Client: The target is a WGR domain-containing protein from a Thorarchaeota archaeon.

Target sequence: MGTNSKSTGQLIQVNPINGTQQFWNGELNGKSVTIHFGKVGTPGHRGSREFPSANAAEQFLALRVRQKLEEGYKPLPLRNNRR

Starting antibody Fv, each chain numbered sequentially: VH: EVKLVESGGGLVQPGGSLRLSCATSGFTFSDYYMAWVRQPPGKALEWLAFINNEEVFGTTDYSASVKGRFTISRDNSQSILYLQMNTLRAEDSATYYCARLDRVDDDLEYWGQGTLVTVSA VL: QVLMTQTPLSLPVSLGDQASISCRSSQSLKDLYGKSELEWYLQKPGQSPKLLIYKVSERFSGVPDRFSGSGSGTDFTLKISRVEAEDLGVYYCFQGFYLPGTFGGGTKLEIK

A model of the two together, with the target as the first chain:
């Protein structure tokens, strides 16, 4: 199962209304983007989409990261190894 | 004001098909998870199907009772949620509700008024 | 699939009584921080269900403080300290922590 994937690392936001922490991360694998997000401590929600090109996938993911940072998500340290 | 309005219910024969719609307004539809829940007359609520928001590309999940026969879908440009029901059986007779989930806690915050489906020979 | 078992199925009361409804899940609903995820809904006669309680014990907007939720893990309770006529209907517990989401079988609160 050899894949070259790149992860955004975990981004975290604290919901100002109820204090719930939400996580968000994205993973780029060739032309595919996988998004995984939800309430910290839960399974969350996951979905993948294949883009017309690897460049389109990368541009999409970069845009979404910028939007999440603008929404108040903050990065947390991420290890690059599988566990 | 958040509004959810179901339509498309009616009388259908066993083995038939029906498509329900849930017209929505008052929120940015593409940001929200949506679900269908049904209630047979005089019986308990039954969660049927779920569709994720645009963030995770609208992926879906189903209860075992309808998996393979029903399809949840959404049209984000028109802000409409759908339930395509195929191979209908008498036990599918129920009031069908659409519901919007909270983006954080995944609770069913807002519900429509329901639309009645009757499957009868 | 998480099975949600509610008791009792029917709960006759007089107005002003305290009412207590139990819900049990077949799997723990605890998150990684030890907090449990469970909701309660009320369906009044002829109406759509409405959210009452989320996160086991948090009252949704507009829900009177006579409603309280408690519990953890697999065992949960909804209490109504002084039942009023507007509280009559069917109460459902619900978990959406694991997909597919699942409801309890319901508890009908009614005048005896």
């Amino acid at each position: 199962m050899g894949t070259n994937s790149k992860s955004t690392g975990q981004l975290i936001q604290v919901n100002p209304i109820n204090g719930t922490q939400q996580f968000w991360n994205g993973e780029l694998n060739g032309k595919s983007v996988t998004i995984h997000f939800g309430k910290v401590g839960t399974p969350g929600h996951r979905g993948s989409r294949e883009f017309p090109s690897a460049n389109a996938a990368e541009q999409f993911l970069a845009l979404r990261v910028r939007q999440k940072l603008e929404e108040g998500y903050k990065p947390l340290p991420l290890r690059n190894n599988r566990r | 004001e958040v509004k959810l309005v179901e339509s498309g219910g009616g009388l259908v024969q066993p083995g038939g098909s029906l498509r329900l719609s849930c017209a929505t307004s008052g929120f940015t539809f593409s940001d929200y998870y949506m679900a269908w829940v049904r209630q047979p007359p005089g019986k308990a609520l039954e969660w049927l199907a779920f569709i994720n928001n645009e963030e995770v590309f609208g992926t879906t999940d189903y209860s075992a009772s309808v998996k393979g026969r029903f399809t949840i879908s959404r049209d984000n440009s028109q802000s409409i949620l759908y339930l395509q029901m195929n191979t209908l059986r008498a036990e599918d007779s129920a009031t069908y509700y659409c519901a919007r989930l909270d983006r954080v806690d995944d609770d069913l915050e807002y519900w429509g008024q329901g639309t009645l489906v009757t499957v009868s020979a | 699939q998480v099975l949600m078992t509610q008791t009792p199925l029917s709960l006759p009361v007089s107005l002003g009584d305290q009412a207590s409804i139990s819900c049990r899940s077949s799997q723990s609903l605890k998150d990684l921080y030890g907090k449990s995820e469970l909701e309660w809904y009320l369906q009044k006669p002829g109406q759509s269900p409405k959210l009452l309680i989320y996160k086991v014990s948090e009252r949704f907007s507009g829900v009177p403080d006579r409603f309280s939720g408690s519990g953890s893990g697999t065992d949960f309770t909804l209490k109504i300290s002084r039942v009023e006529a507007e509280d009559l209907g069917v109460y459902y517990c619900f978990q959406g922590f694991y997909l597919p989401g699942t409801f309890g079988g319901g508890t009908k609160l009614e005048i005896k």

Consultant: Every structure and binding outcome here is a computed prediction, and none comes from a measurement.

Client: The first trial combines HC F57H and V104N with LC D31P and Y98T. On the target, HC F57 rests against I35, G47, S48, R49 and F60, HC V104 against T20 and Q22, LC D31 against G41, and LC Y98 against P43. What happens?

Consultant: The variant is expected to be a weaker binder, so the starting design remains the parent. Its position on the target is too uncertain to read contacts from. Trading phenylalanine for a smaller, more polar ring may cost hydrophobic packing, but any of the substitutions could contribute.

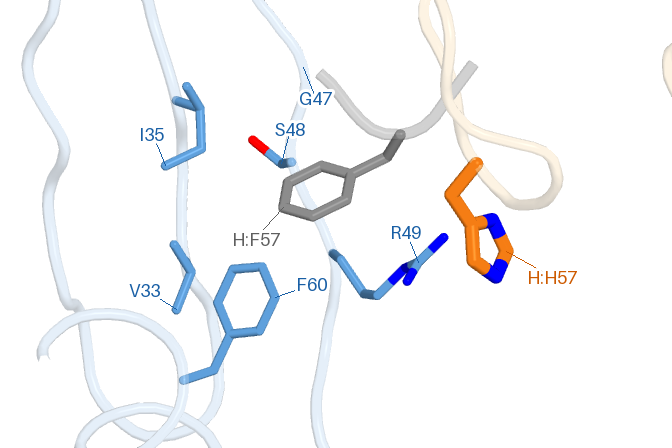
HC F57H laid onto the earlier pose near target I35, R49 and F60, with the old side chain gray, the new one orange and the target's residues blue. Dashes in these pictures mark polar contacts in a single prediction; the text follows the consensus of the predictions, so the two can differ.

Client: What about HC D106Y with LC Y98M? The aspartate hydrogen-bonds to target H45, and the tyrosine touches target P43.

Consultant: This pair is predicted to be damaging and is dropped. No reliable binding arrangement emerges. A bulky ring may fit poorly where a short acid meets the histidine, though the two substitutions are not separated here.

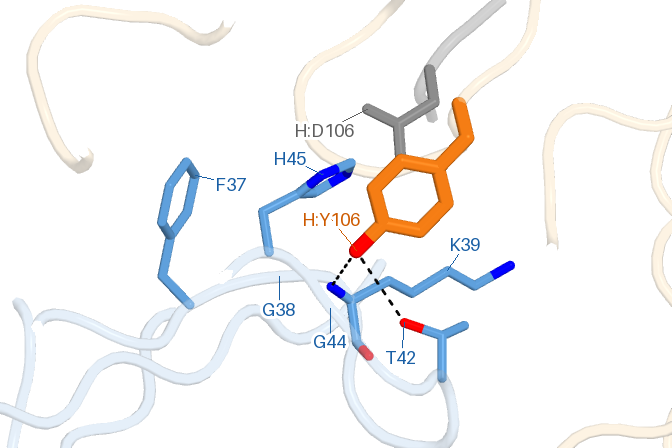
HC D106Y with target F37, K39 and H45.

Client: Next come HC Y33F, HC V104I and LC L32S. HC Y33 contacts target F37 and H45, HC V104 contacts target T20 and Q22, and LC L32 meets target G41.

Consultant: Together they are predicted to be advantageous, and this becomes the parent. HC F33 keeps the same partners without a hydroxyl, and LC S32 stays against target G41. HC I104 now touches target Q22 and F37. Its extra carbon may improve packing along the target's strands, but the credit belongs to the set.

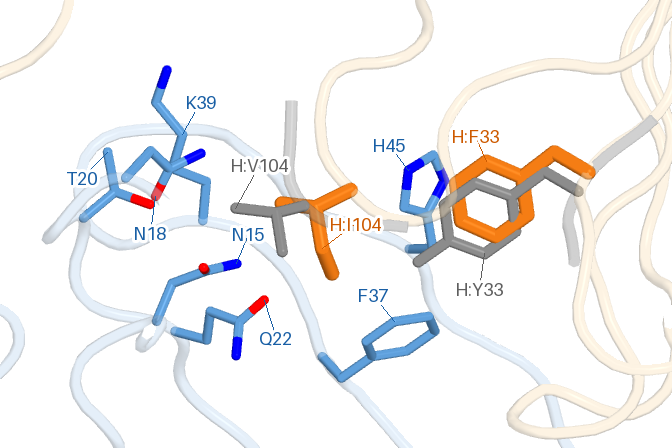
HC V104I and HC Y33F with target T20, Q22, F37 and H45.

Client: How do LC Y33L and F97L fare? In this parent, LC Y33 hydrogen-bonds to target Q21 and leans on V40, while LC F97 touches target T42.

Consultant: We get what is expected to be a stronger binder, and both carry forward. LC L33 gives up the hydrogen bond but covers target V40 and G41, and LC L97 contacts target T42 and P43. LC S32 also gains a hydrogen bond to the backbone of target G41. Smaller hydrophobic side chains plausibly let this target loop settle closer.

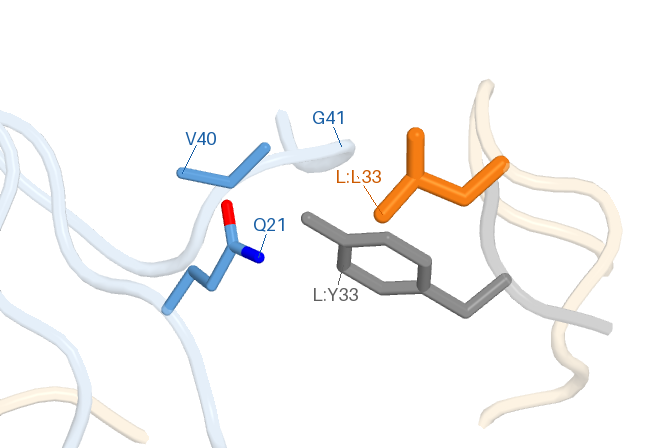
LC Y33L with target Q21, V40 and G41.

Client: And LC S32K alone? The serine lies against target G41 and bonds to its backbone through both side chain and main chain.

Consultant: Lysine is predicted to be tolerated, with no clear gain, so the parent keeps serine. The side-chain hydrogen bond disappears, while the main-chain bond and packing survive. That suggests the backbone's placement matters more than the hydroxyl.

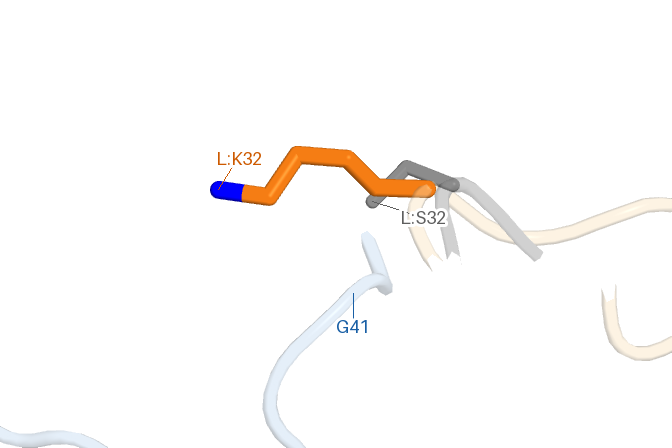
LC S32K beside target G41.

Client: LC K35E reverses a charge at a position with no lasting target contact. What does that do?

Consultant: Predicted binding is essentially unchanged, and the parent stands. Glutamate finds no consistent partner either, which probably explains why the charge matters so little.

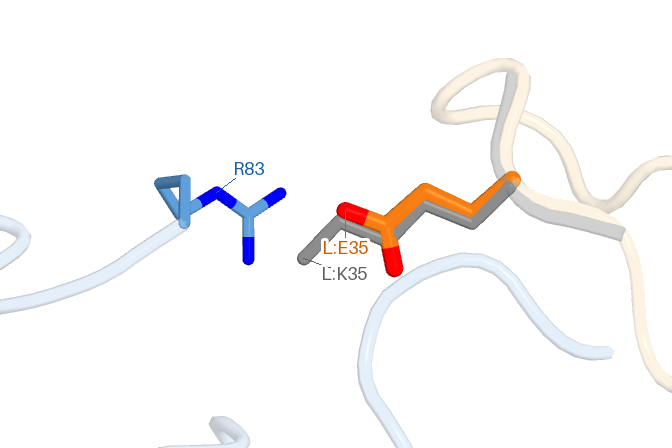
LC K35E shown with target R83.

Client: Now take HC F33D and E55Y with LC D31S and S32P. HC F33 contacts target F37 and H45. HC E55 forms salt bridges with target R64 and K68, hydrogen-bonds to W24, and packs against W24 and F37. Both LC residues sit at target G41, where the serine makes its hydrogen bonds.

Consultant: That combination is predicted to be severely damaging and is discarded. The model cannot place it convincingly. Tyrosine cannot replace the salt bridges, aspartate puts a charge beside a hydrophobic ring, and proline lacks a backbone NH to donate. Each is a plausible cause, and none is isolated.

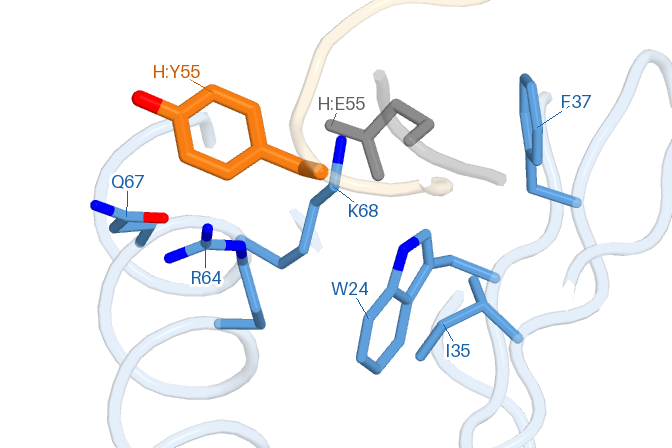
HC E55Y with target W24, F37, R64 and K68.

Client: What does HC V56S do? The valine nestles among target I35, F37, H45 and R46.

Consultant: Serine gives what is expected to be a weaker binder, so valine stays. Of those partners, only F37 remains. HC N52 also loses its hydrogen bond and packing with target H45, and HC E55 loses contact with target F37, although HC D106 gains packing on the histidine. The branched hydrophobic side chain appears to fill this spot and steady its neighbors.

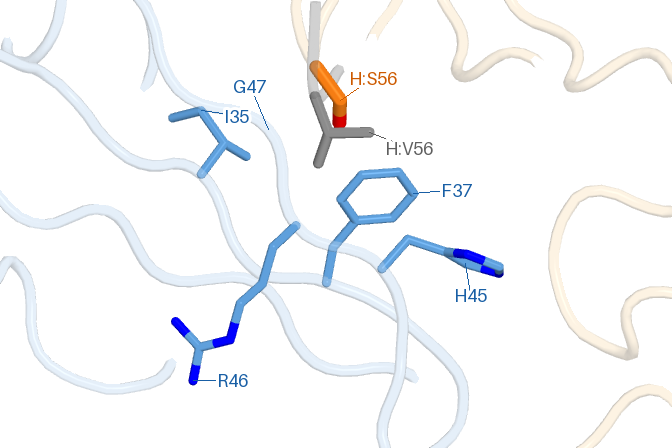
HC V56S with target I35, F37, H45 and R46.

Client: Consider HC F57M with LC S32R. The phenylalanine covers the target patch from I35 across G47 to R49 and F60, and the serine bonds to target G41.

Consultant: A much weaker binder is expected, with no dependable pose, and the parent is retained. Since lysine is tolerated at LC 32, suspicion falls more on HC F57M: a flexible chain may be a poor replacement for a flat ring. Arginine is not tested alone, however.

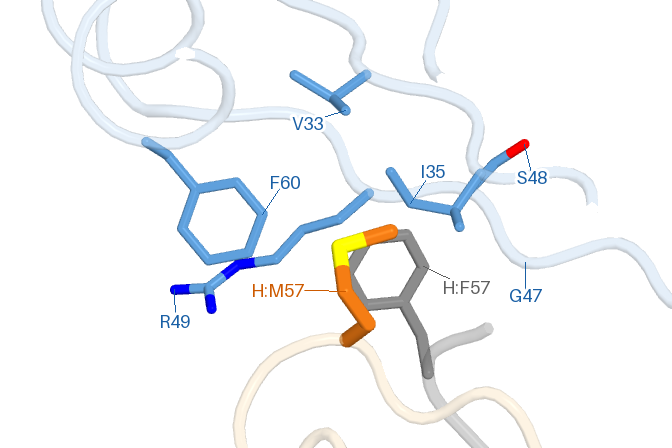
HC F57M with target I35, G47, S48, R49 and F60.

Client: Another trial joins HC F57I and I104T with LC E37P. HC F57 occupies that same patch, HC I104 now contacts target Q22, F37, G38 and K39, and LC E37 forms a salt bridge with target K39.

Consultant: These are predicted to be highly damaging, and none is kept. The complex is too uncertain to show new contacts. Losing the ring, shrinking a hydrophobic contact and replacing a paired charge with proline could all play a part.

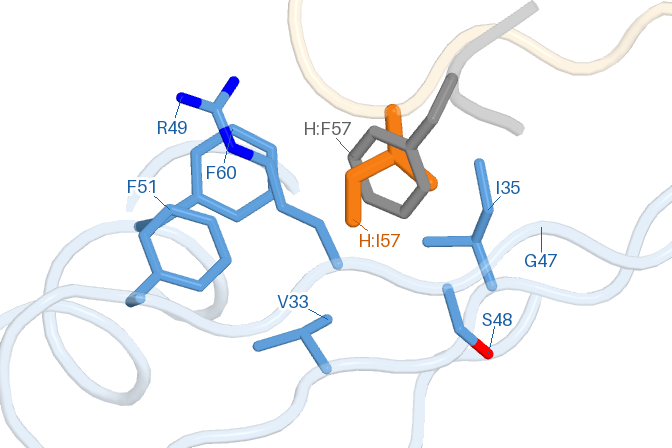
HC F57I with target I35, R49, F51 and F60.

Client: What of HC F33L and R103K with LC F60A and L99K? HC F33 touches target F37 and H45, HC R103 only grazes target F37, and neither LC residue has a regular target contact.

Consultant: The set is predicted to be advantageous and forms the new parent. LC K99 gains a hydrogen bond to target H45, HC L33 contacts only that histidine, HC K103 brushes target Q22, and LC A60 stays out of contact. HC I104 exchanges target F37 for N15, and HC N52 loses its hydrogen bond to target H45. With such mixed changes, the contacts do not single out a cause.

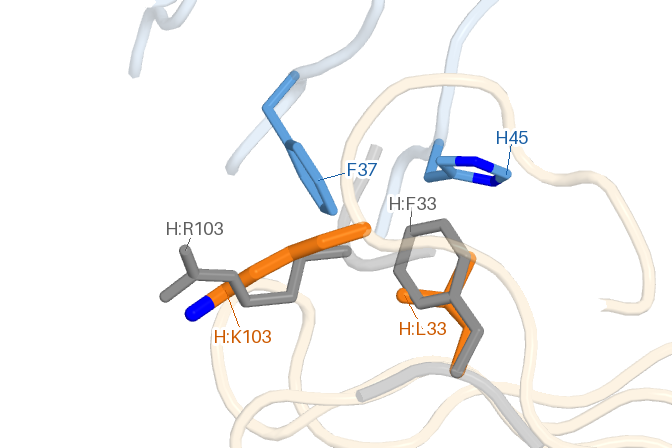
HC F33L and HC R103K with target F37 and H45.

Client: Then there are HC V56M, F57L and T59I with LC L97H. HC V56 and F57 pack side by side around target I35 and G47, HC T59 hydrogen-bonds to the backbone of target R46, and LC L97 rests on target T42 and P43.

Consultant: This variant is expected to be a far weaker binder and is set aside. It has no trustworthy pose. Reshaping both packing residues while removing the threonine hydroxyl may disrupt the fit of HC CDR2, and the LC substitution could add to that.

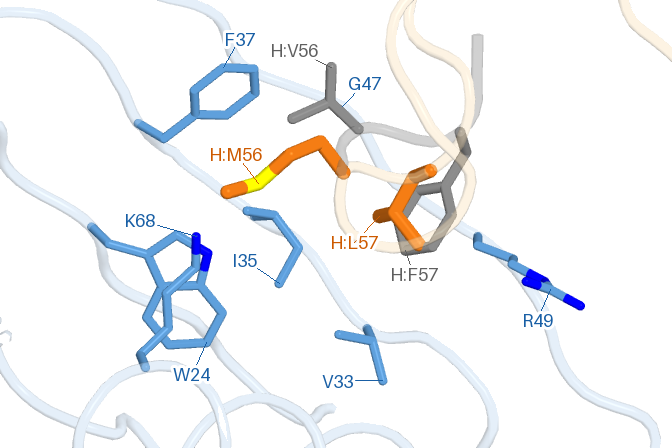
HC F57L and HC V56M with target I35, F37, G47 and R49.

Client: How about LC D31Q? The aspartate lies against target G41 and T42.

Consultant: It is predicted to be tolerated, without improving on the parent, which stays. Glutamine keeps only the G41 contact, while LC K55 no longer sits near the like-charged target K39. These small effects may offset each other, and a negative charge seems unnecessary here.

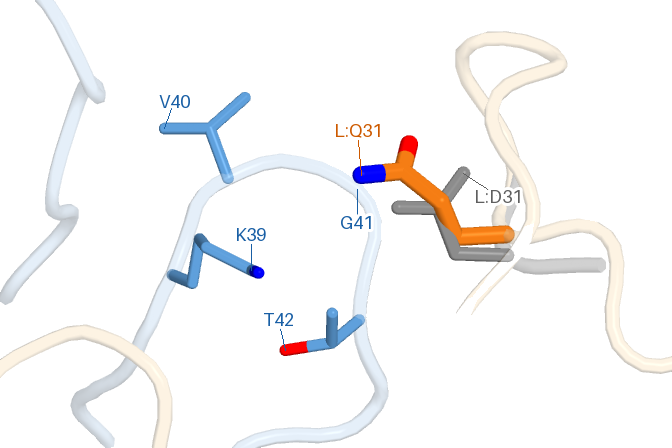
LC D31Q with target K39, G41 and T42.

Client: What happens with LC Y98M by itself, replacing the ring that touches target P43?

Consultant: Binding is expected to be about the same, and tyrosine is retained. Methionine makes no persistent contact. Also gone are the packing of LC L97 on target P43, that of HC I104 on target N15, and the bond from LC K99 to target H45, so these look dispensable. This points toward HC D106Y as the problem in the earlier pair, although the parent differs.

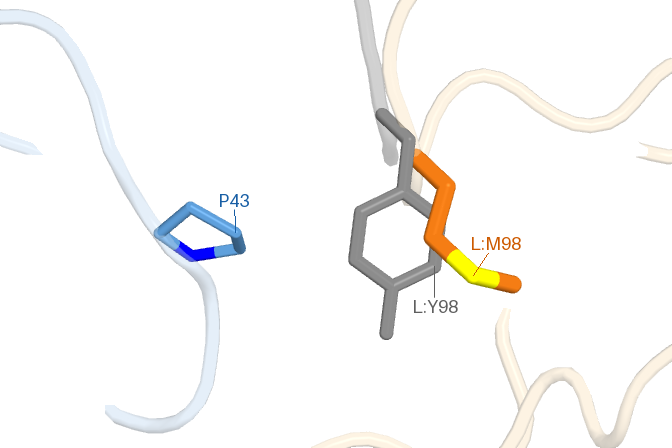
LC Y98M beside target P43.

Client: And HC N53T, where the asparagine only skims target F37?

Consultant: Threonine is predicted to be advantageous, making this the parent. It has no stable target contact, and the hydrogen bond from LC K99 to target H45 is lost, so the contacts do not explain the gain. An effect on the shape of HC CDR2 is one possibility.

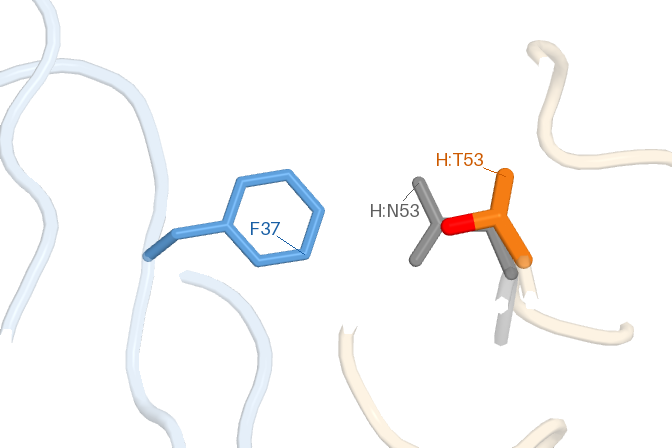
HC N53T shown with target F37.

Client: What about HC L33M? The leucine presses against target H45.

Consultant: The substitution is predicted to be tolerated, and with no clear benefit the parent keeps leucine. Methionine holds the same contact, and HC N52 regains its hydrogen bond to target H45. This position seems to accept several hydrophobic shapes.

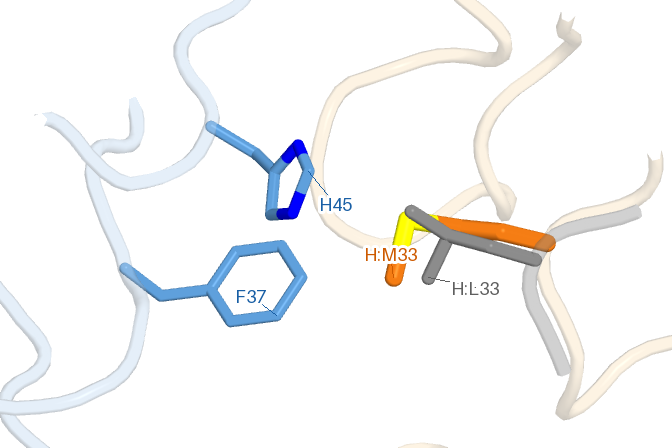
HC L33M with target F37 and H45.

Client: Take HC F57V, D105V and D106S with LC L97I. HC F57 covers its patch around target I35 and F60, HC D105 forms a salt bridge with target K39, HC D106 hydrogen-bonds to target H45, and LC L97 contacts target T42 and P43.

Consultant: The prediction is that they are strongly damaging, so the parent holds. No credible placement is found. Removing the ring along with both acids probably weakens packing and polar pairing at once, though their shares are unknown.

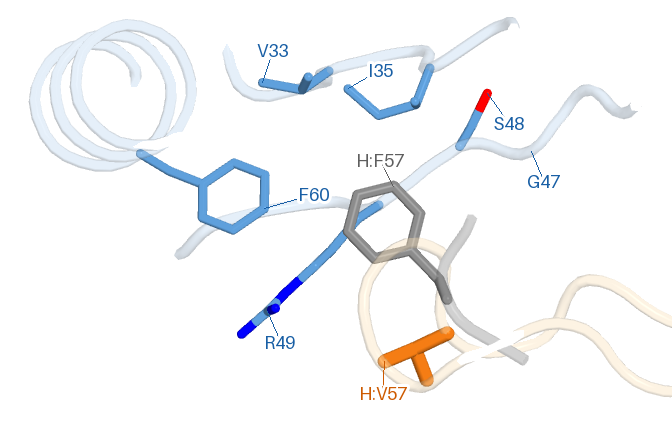
HC F57V with target I35, G47, S48, R49 and F60.

Client: Which design is best overall?

Consultant: The one from the HC N53T trial. It is expected to be a much stronger binder than the start, and its modelled interface is confident. It carries HC Y33L, N53T, R103K and V104I, with LC L32S, Y33L, F60A, F97L and L99K.

Final sequence: VH: EVKLVESGGGLVQPGGSLRLSCATSGFTFSDYLMAWVRQPPGKALEWLAFINTEEVFGTTDYSASVKGRFTISRDNSQSILYLQMNTLRAEDSATYYCARLDKIDDDLEYWGQGTLVTVSA VL: QVLMTQTPLSLPVSLGDQASISCRSSQSLKDSLGKSELEWYLQKPGQSPKLLIYKVSERASGVPDRFSGSGSGTDFTLKISRVEAEDLGVYYCFQGLYKPGTFGGGTKLEIK

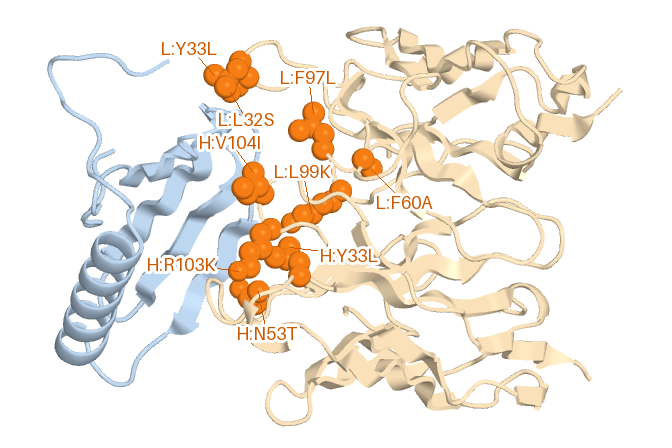
The whole final complex, with the target pale blue, the binder pale orange and side chains that differ from the start as orange spheres.

Client: So what does this target want from a binder?

Consultant: The predictions favor a hydrophobic center in HC CDR2, with valine at HC 56 and phenylalanine at HC 57 covering the target strands around I35 and G47. The valine has direct support from a single substitution. Every variant lacking the phenylalanine is expected to be weaker, but each also carries other changes.

Around that center, the favored design pairs acids with the target's basic residues: HC E55 with R64 and K68, HC E54 with R49, and HC D105 and LC E37 with K39. None of these pairings is tested alone. Target H45 is surrounded by HC L33, F50 and N52 and hydrogen-bonded by HC D106, while HC I104 packs against target T20 and Q22.

For the target loop from V40 to P43, the predictions favor leucines at LC 33 and 97, with the backbone of LC 32 free to hydrogen-bond. LC 31, 35 and 98 appear more forgiving. They argue against a small polar residue at HC 56, and against combinations that remove the HC 57 ring, strip the paired acids, put bulk at HC 106 or place proline in the contacting LC loop.